Interviewer: The target is a DinB-like domain-containing protein from Chitinophagaceae.

Target sequence: MKTATDLLQDFEEATNGYLDIVSGLSQDEINTVPNPGSWTAAQVTEHLCKSDIGMLRALNGPVYPTNRPPDAGVDNLRTVFLDFSTKLQSPDFIIPEDTTYDKDILMEAFKAGREQIGNAIISLDLTASCQMPIFGEPTRLELIYFVIFHTQRHINQVKRISEKLVSV

Starting minibinder: GELTEEDLANLAEIARLQEEIRELLAKLSPNNQILVRFIFDLQLAGSNMDTPAQELAVYRDIERSLKRIVDAVLNGRPDEADRDI

Here is the predicted structure of the unmutated complex.
Amino acid sequence: MKTATDLLQDFEEATNGYLDIVSGLSQDEINTVPNPGSWTAAQVTEHLCKSDIGMLRALNGPVYPTNRPPDAGVDNLRTVFLDFSTKLQSPDFIIPEDTTYDKDILMEAFKAGREQIGNAIISLDLTASCQMPIFGEPTRLELIYFVIFHTQRHINQVKRISEKLVSV
Amino acid sequence: GELTEEDLANLAEIARLQEEIRELLAKLSPNNQILVRFIFDLQLAGSNMDTPAQELAVYRDIERSLKRIVDAVLNGRPDEADRDI
């Protein structure tokens, strides 16, 4: 199991990898539809912001002792999220708005939420289990790995968007 | 205090939705169940469910989303639009 400092480094690397791509897009480019029916880069960023809000609430919610290795689910999460051939559409609660976004406001909101998650990585007991009454009992550690893998999946998506929008 | 008639109706509908959600989840592969359970765990954790009406709204959102996901998987939807999980 990684230390909190090593995990924070992995989380920051994924976050900065995403920001490097999206911050390079102009206000107009971040709001340009790359293909009919697909999300814009701004919409992908808002989707991550919504997911991060839920993540922070889960991390700060009630926890219980863990009766298994705290990282037992991580390899499955890695396999599932980093299989880019998977064709699952986003559930409703994290679907971005169908609107134009102000780049500066959006990027600052994303960074602020990511900073809060980074602080949680250092300050919280990552071995504790979150109780989800119907769907499962992930540890905080597994939740942080979910954020990392989910971000990496969307790095792949915004790379495709950027390549579509920017000429050779 | 006592639960209102509306509260009791909302709680009964929540129970029905919970059973439907279990049935829908069972239609997905084990790997897809991992993805969907994790995502909906975030929704439950992040939602205001202080009243039966608020809780019902959350379970309706989960059921709607899950129904759409299951239909897409089982019917082989060729949706090339990039609105990824």

Designer: Every structure and binding outcome here is predicted rather than measured.

Interviewer: What does the binder replacement Asp79Val do?

Designer: Predicted affinity is essentially unchanged. This loop position only grazes target Gln89, and valine adds just a faint touch on Lys87. The starting design remains the running best.

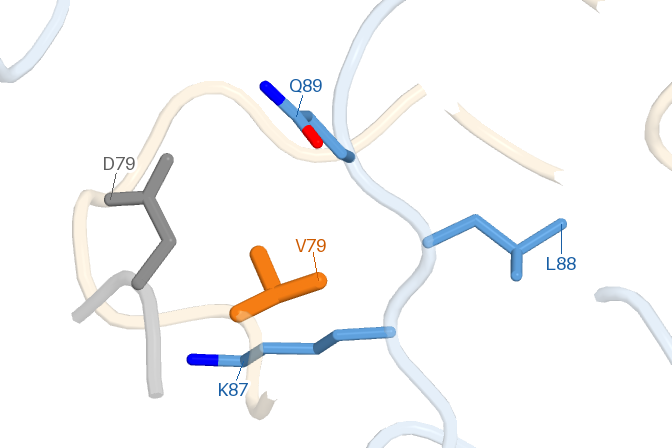
Asp79Val near target Lys87, Leu88 and Gln89, with the old side chain gray, the new one orange and target residues blue. Throughout, dashed lines are the polar contacts of just the one model drawn; only those that persist from model to model count as bonds in the text.

Interviewer: And Asn32Ile, in helix 2?

Designer: There is no clear predicted gain or loss, so Asn32 stays. Both side chains rest against target Leu88, and making that contact more hydrophobic seems to add little.

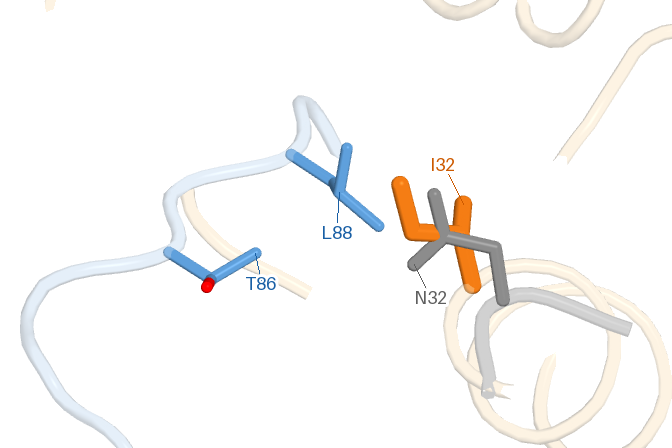
Asn32Ile beside target Thr86 and Leu88.

Interviewer: How does Phe38Met + Tyr59Thr fare?

Designer: It is a comparable predicted binder and is not kept. In helix 2, methionine retains target Leu77 and Phe146 but gives up the ring's contacts with Pro138, Glu142 and Leu143. In helix 3, threonine no longer reaches target Ile134. Neither aromatic ring appears essential.

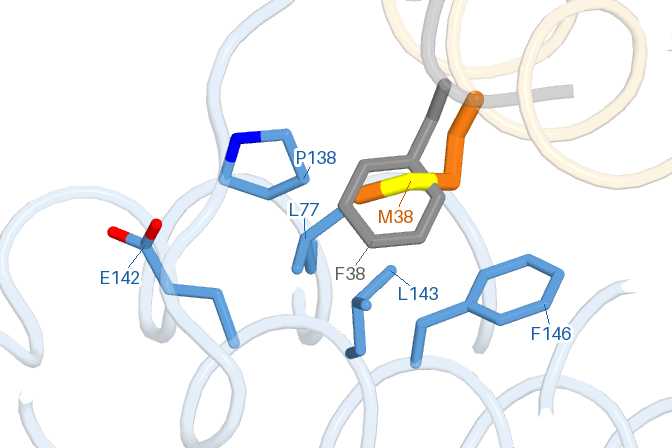
Phe38Met among target Leu77, Pro138, Glu142, Leu143 and Phe146.

Interviewer: What about Tyr59Ile + Ala81Gln?

Designer: Predicted affinity holds about level, and the running best stands. Isoleucine preserves tyrosine's hydrophobic contact with target Ile134. In the binder's tail loop, alanine sits against target Gly37, whereas the longer glutamine only brushes Gly37 and Ser38.

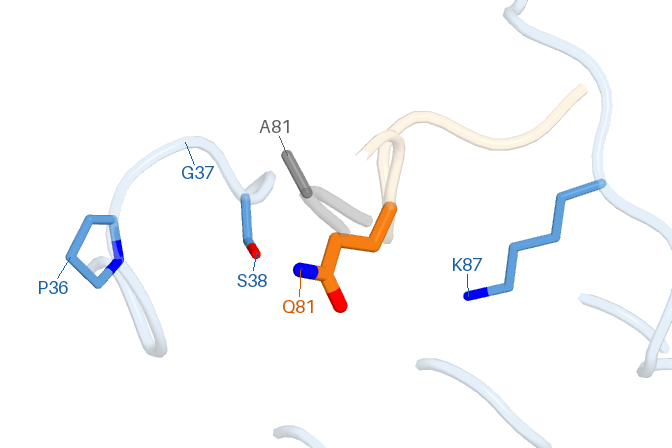
Ala81Gln near target Pro36, Gly37, Ser38 and Lys87.

Interviewer: What happens with Ile34Val + Ser65Asp?

Designer: This variant is a better predicted binder and becomes the running best. Position 34, in helix 2, shifts from target Asn76 to the hydrophobic Leu77, a plausible match for valine. In helix 3, aspartate keeps serine's contact with target Pro91 and hydrogen bond to the Asp92 backbone, but trades a side-chain hydrogen bond for proximity to a like charge. That looks unfavorable, so the contacts do not fully explain the result, and neither replacement can take sole credit.

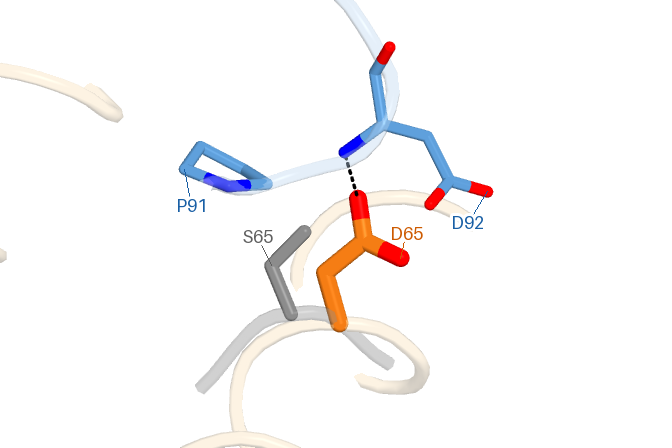
Ser65Asp beside target Pro91 and Asp92.

Interviewer: And Arg37Leu + Phe38Ile, both in helix 2?

Designer: Predicted affinity decreases, so both are dropped. Leucine still meets target Phe135, as arginine does, while isoleucine keeps Phe146 but loses Pro138 and Leu143. Methionine sheds those contacts too without evident cost, so the cause may instead be isoleucine's branched shape or the removal of arginine.

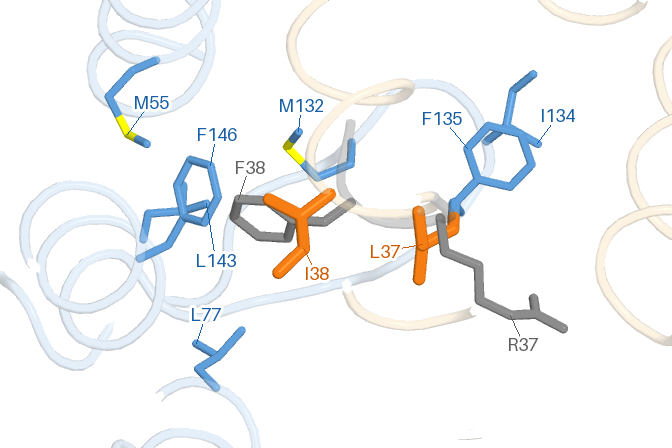
Arg37Leu + Phe38Ile with target residues including Ile134, Phe135, Leu143 and Phe146.

Interviewer: What does Asp84Glu + Ile85Asn do at the tail's tip?

Designer: It brings a large predicted loss and is discarded. Binder Asp84 forms a salt bridge with target Arg153 and hydrogen bonds with Leu88 and Ser90; glutamate pairs with Arg160 instead. Binder Ile85 nestles against target Leu88 and Pro91 while its backbone bonds to His47, Leu88, Ser90 and His150. Asparagine retains only the His150 bond. Together, the longer acid and polar tip appear to unseat the tail.

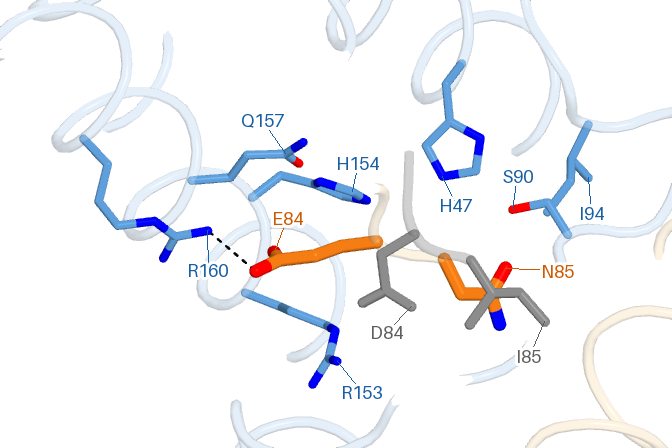
Asp84Glu + Ile85Asn with target residues including His47, Ser90, Arg153 and Arg160.

Interviewer: How about Pro78Gly, earlier in that loop?

Designer: It is predicted to stabilize the complex and joins the running best. Proline leans on target Lys87, whereas glycine only skims Lys87 and Leu88. Binder Ala72 now meets target Gln89, and the binder's Asp82 backbone bonds to target Ser38, although the tip loses its bond to target Ser90. Glycine's flexibility may let the tail settle more comfortably.

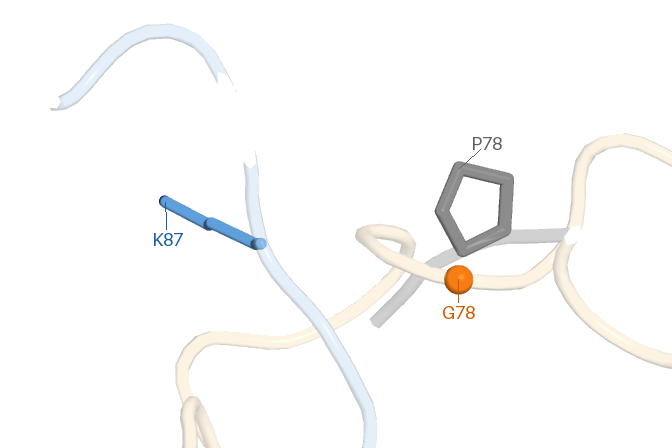
Pro78Gly beside target Lys87.

Interviewer: And Ala45Asp + Asp84Glu?

Designer: This is a far poorer predicted binder, so the running best stands. In helix 2, aspartate exchanges alanine's packing against target Arg57 and Ala58 for contact with Gly54 and a backbone hydrogen bond to Arg57. Glutamate again switches from target Arg153 to Arg160, and binder Arg68 loses its bonds to target Gln89 and Ser90. Recurring in a large predicted loss makes Asp84Glu suspect, though neither variant isolates it.

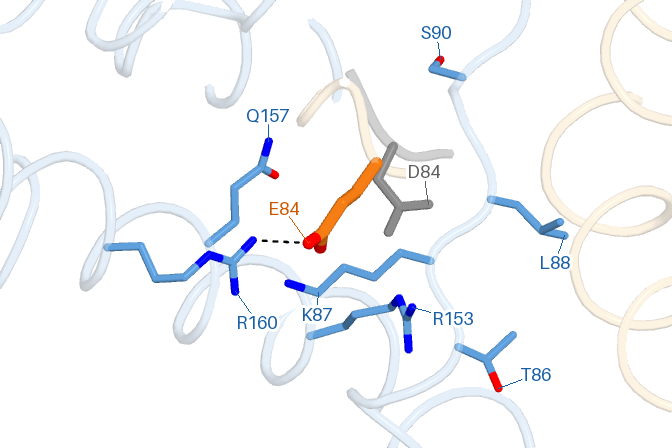
Asp84Glu with target residues including Lys87, Leu88, Arg153 and Arg160.

Interviewer: What comes of Leu35Ile + Ala81Lys?

Designer: Predicted affinity increases, and both are carried forward. In helix 2, isoleucine occupies leucine's hydrophobic patch of target Val80, Phe81 and Leu88, while lysine keeps alanine's contact with Gly37. Binder Leu42 also reaches target Phe93. A subtly better fit is possible, but such similar contacts cannot tell us which replacement helps.

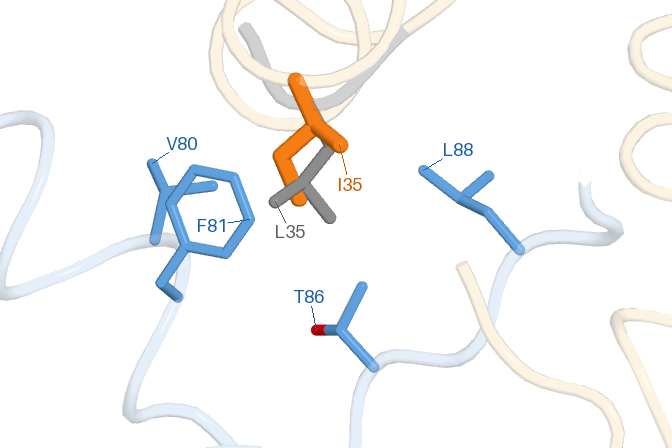
Leu35Ile among target Val80, Phe81, Thr86 and Leu88.

Interviewer: What about Phe38Pro?

Designer: Predicted affinity hardly moves, and Phe38 stays. Proline holds only target Phe146, giving up Leu77, Phe135, Pro138 and Leu143. Since proline also tends to disrupt helices, this tolerance is hard to explain, though binder Val34 may compensate by reaching target Asn76 and Leu77.

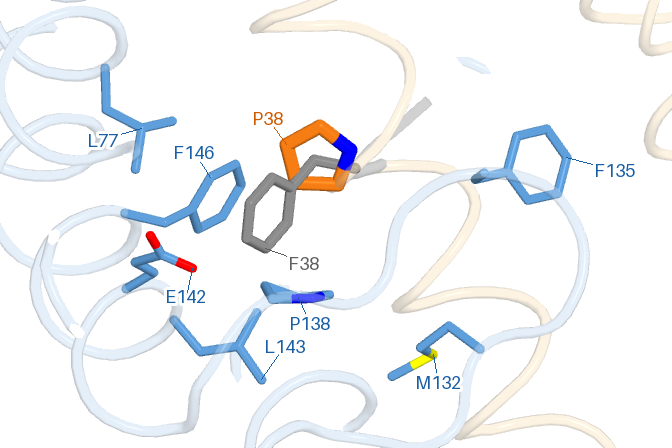
Phe38Pro with target residues including Leu77, Phe135, Pro138, Leu143 and Phe146.

Interviewer: How does Phe40Leu + Asp65Thr fare?

Designer: The pair is predicted to destabilize the complex greatly and is dropped. Leucine, in helix 2, keeps target Pro91 and adds Phe135. Threonine also keeps target Pro91 but loses Asp92, including the hydrogen bond to its backbone. Binder Ile39 and Leu42 both part from target Phe93. A looser hold on this target loop may be responsible, with either replacement contributing.

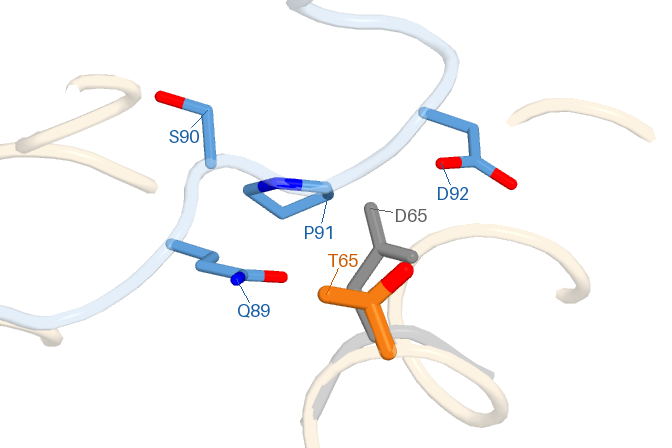
Asp65Thr near target Gln89, Ser90, Pro91 and Asp92, with the old binder laid onto the new pose.

Interviewer: And Asp41Met, in helix 2?

Designer: That is a predicted gain, and it enters the running best. Aspartate touches target Met132 and Ile134 and hydrogen-bonds to the backbone of Ile134 and Phe135. Methionine forgoes those bonds and lies along target Met132, Phe135, Gly136 and Pro138, while binder Gln18 and Ile21 gain contact with the same loop. A flexible, nonpolar side chain probably suits this greasy surface better than a charge that must shed water.

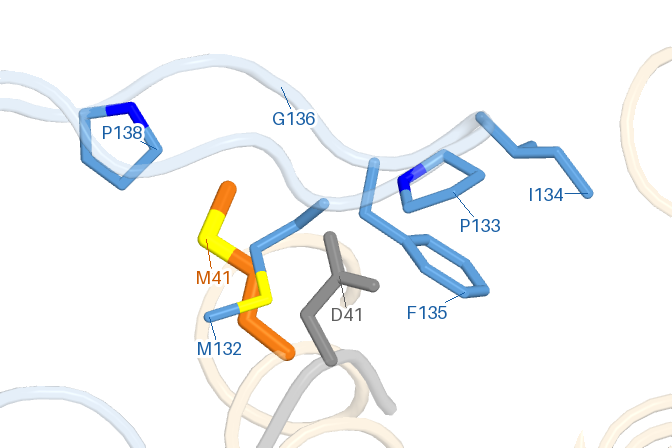
Asp41Met beside the target loop from Met132 to Gly136, and Pro138.

Interviewer: What does Ile39Gln + Asp65Ser do?

Designer: It makes a poorer predicted binder and is not kept. In helix 2, glutamine retains target Pro91 and Ile94 but loses isoleucine's contacts with Phe93 and Phe146, plausibly because a polar amide suits those rings less. Serine restores a side-chain hydrogen bond to target Asp92, yet also undoes part of an earlier predicted gain, so the blame remains uncertain.

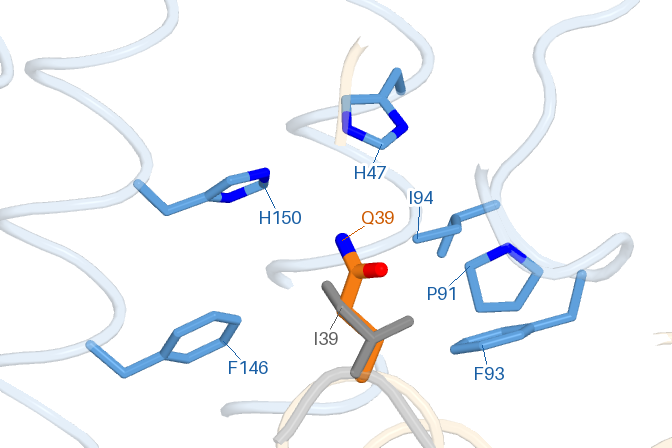
Ile39Gln with target residues including Pro91, Phe93, Ile94 and Phe146.

Interviewer: How about Val34Leu?

Designer: It is neutral in the predictions, so valine stays. In the running best, valine touches only target Val80, and leucine extends to Asn76 and Leu77 as well. Covering more surface here brings no evident benefit.

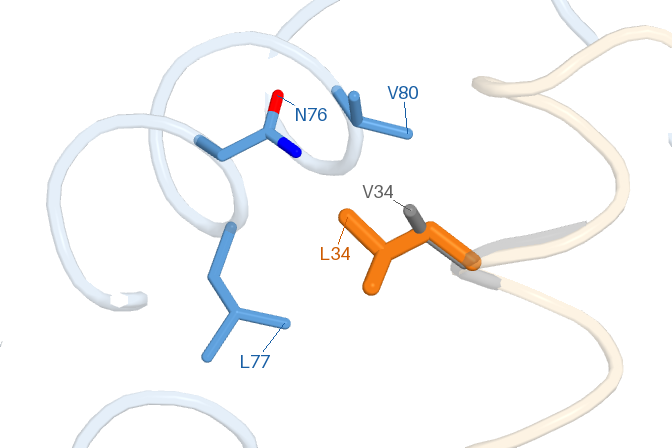
Val34Leu beside target Asn76, Leu77 and Val80.

Interviewer: And Asp84Val?

Designer: Predicted affinity is much the same, and aspartate is retained. Valine gives up the salt bridge to target Arg153 and settles against Lys87 and Leu88. That bridge therefore seems replaceable, and its loss alone is unlikely to explain the glutamate variants.

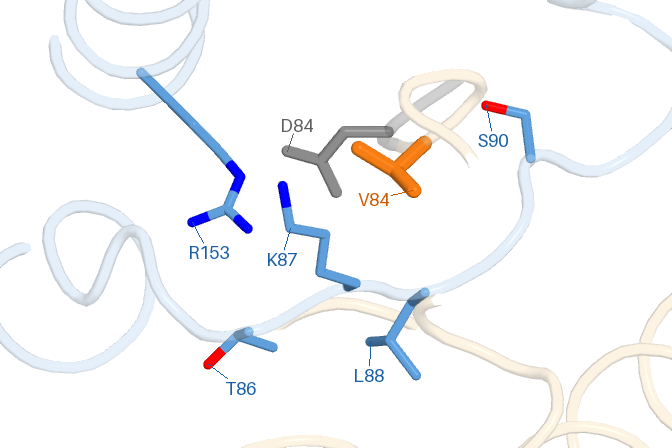
Asp84Val among target Thr86, Lys87, Leu88, Ser90 and Arg153.

Interviewer: What happens with Asp65His?

Designer: The result is a predicted loss, so Asp65 stays. Histidine keeps the existing contacts, removes the like charge and adds a hydrogen bond to target Asp92. However, binder Arg68 loses its salt bridge to that residue and its bond to target Ser90, and binder Ile69 leaves target Gln89. Binder Asp61 also ends up near target Asp92. The bulkier ring may cost its neighbors more than it contributes.

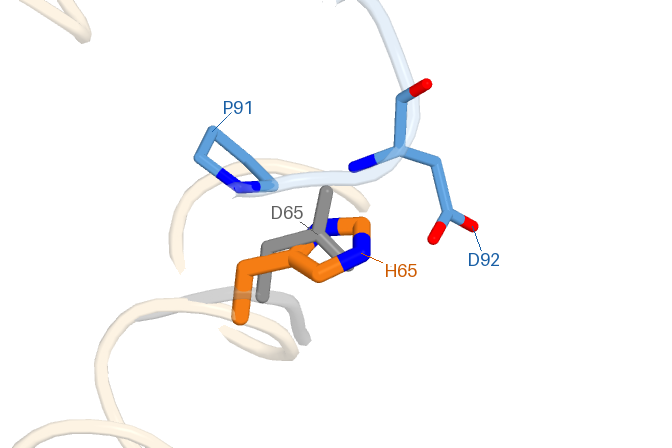
Asp65His beside target Pro91 and Asp92.

Interviewer: Which design is best overall?

Designer: The one carrying Ile34Val + Leu35Ile + Asp41Met + Ser65Asp + Pro78Gly + Ala81Lys. It is a far better predicted binder than the start, with a confidently modelled interface.

Final sequence: GELTEEDLANLAEIARLQEEIRELLAKLSPNNQVIVRFIFMLQLAGSNMDTPAQELAVYRDIERDLKRIVDAVLNGRGDEKDRDI

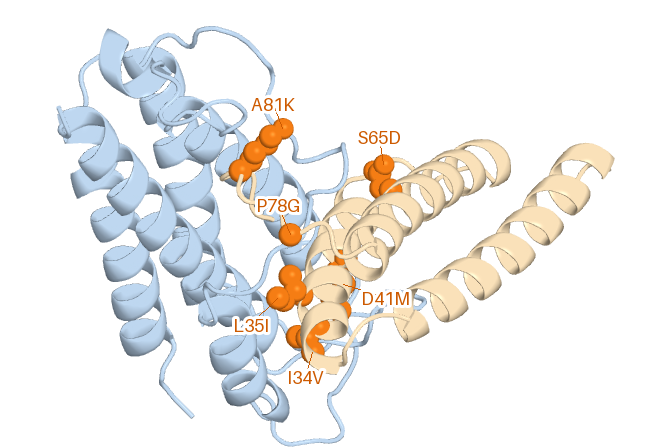
The final complex, with the target pale blue, the binder pale orange and side chains that differ from the start as orange spheres.

Interviewer: What does this target want from a binder?

Designer: The predictions favor a hydrophobic face on helix 2. Binder Ile35 meets target Val80, Phe81 and Leu88; binder Ile39 and Leu42 meet target Phe93 and Phe146; and binder Met41, supported by its own variant, covers the target loop around Phe135 alongside helix 1. Binder position 38 is more tolerant than its contacts suggest, and extra bulk at 34 adds little.

On helix 3, they favor Asp65 bonding to the backbone of target Asp92, with binder Arg68 pairing with that residue's charge. In the tail, they favor a flexible Gly78, Asp82 paired with target Arg160, and a nonpolar tip, Ile85, whose backbone bonds to target His47, Leu88 and His150.

They argue against histidine at binder position 65. With less certainty, because these come from paired replacements, they also disfavor glutamate at 84, polar amides at 39 or 85, aspartate at 45, Arg37Leu + Phe38Ile and Phe40Leu + Asp65Thr.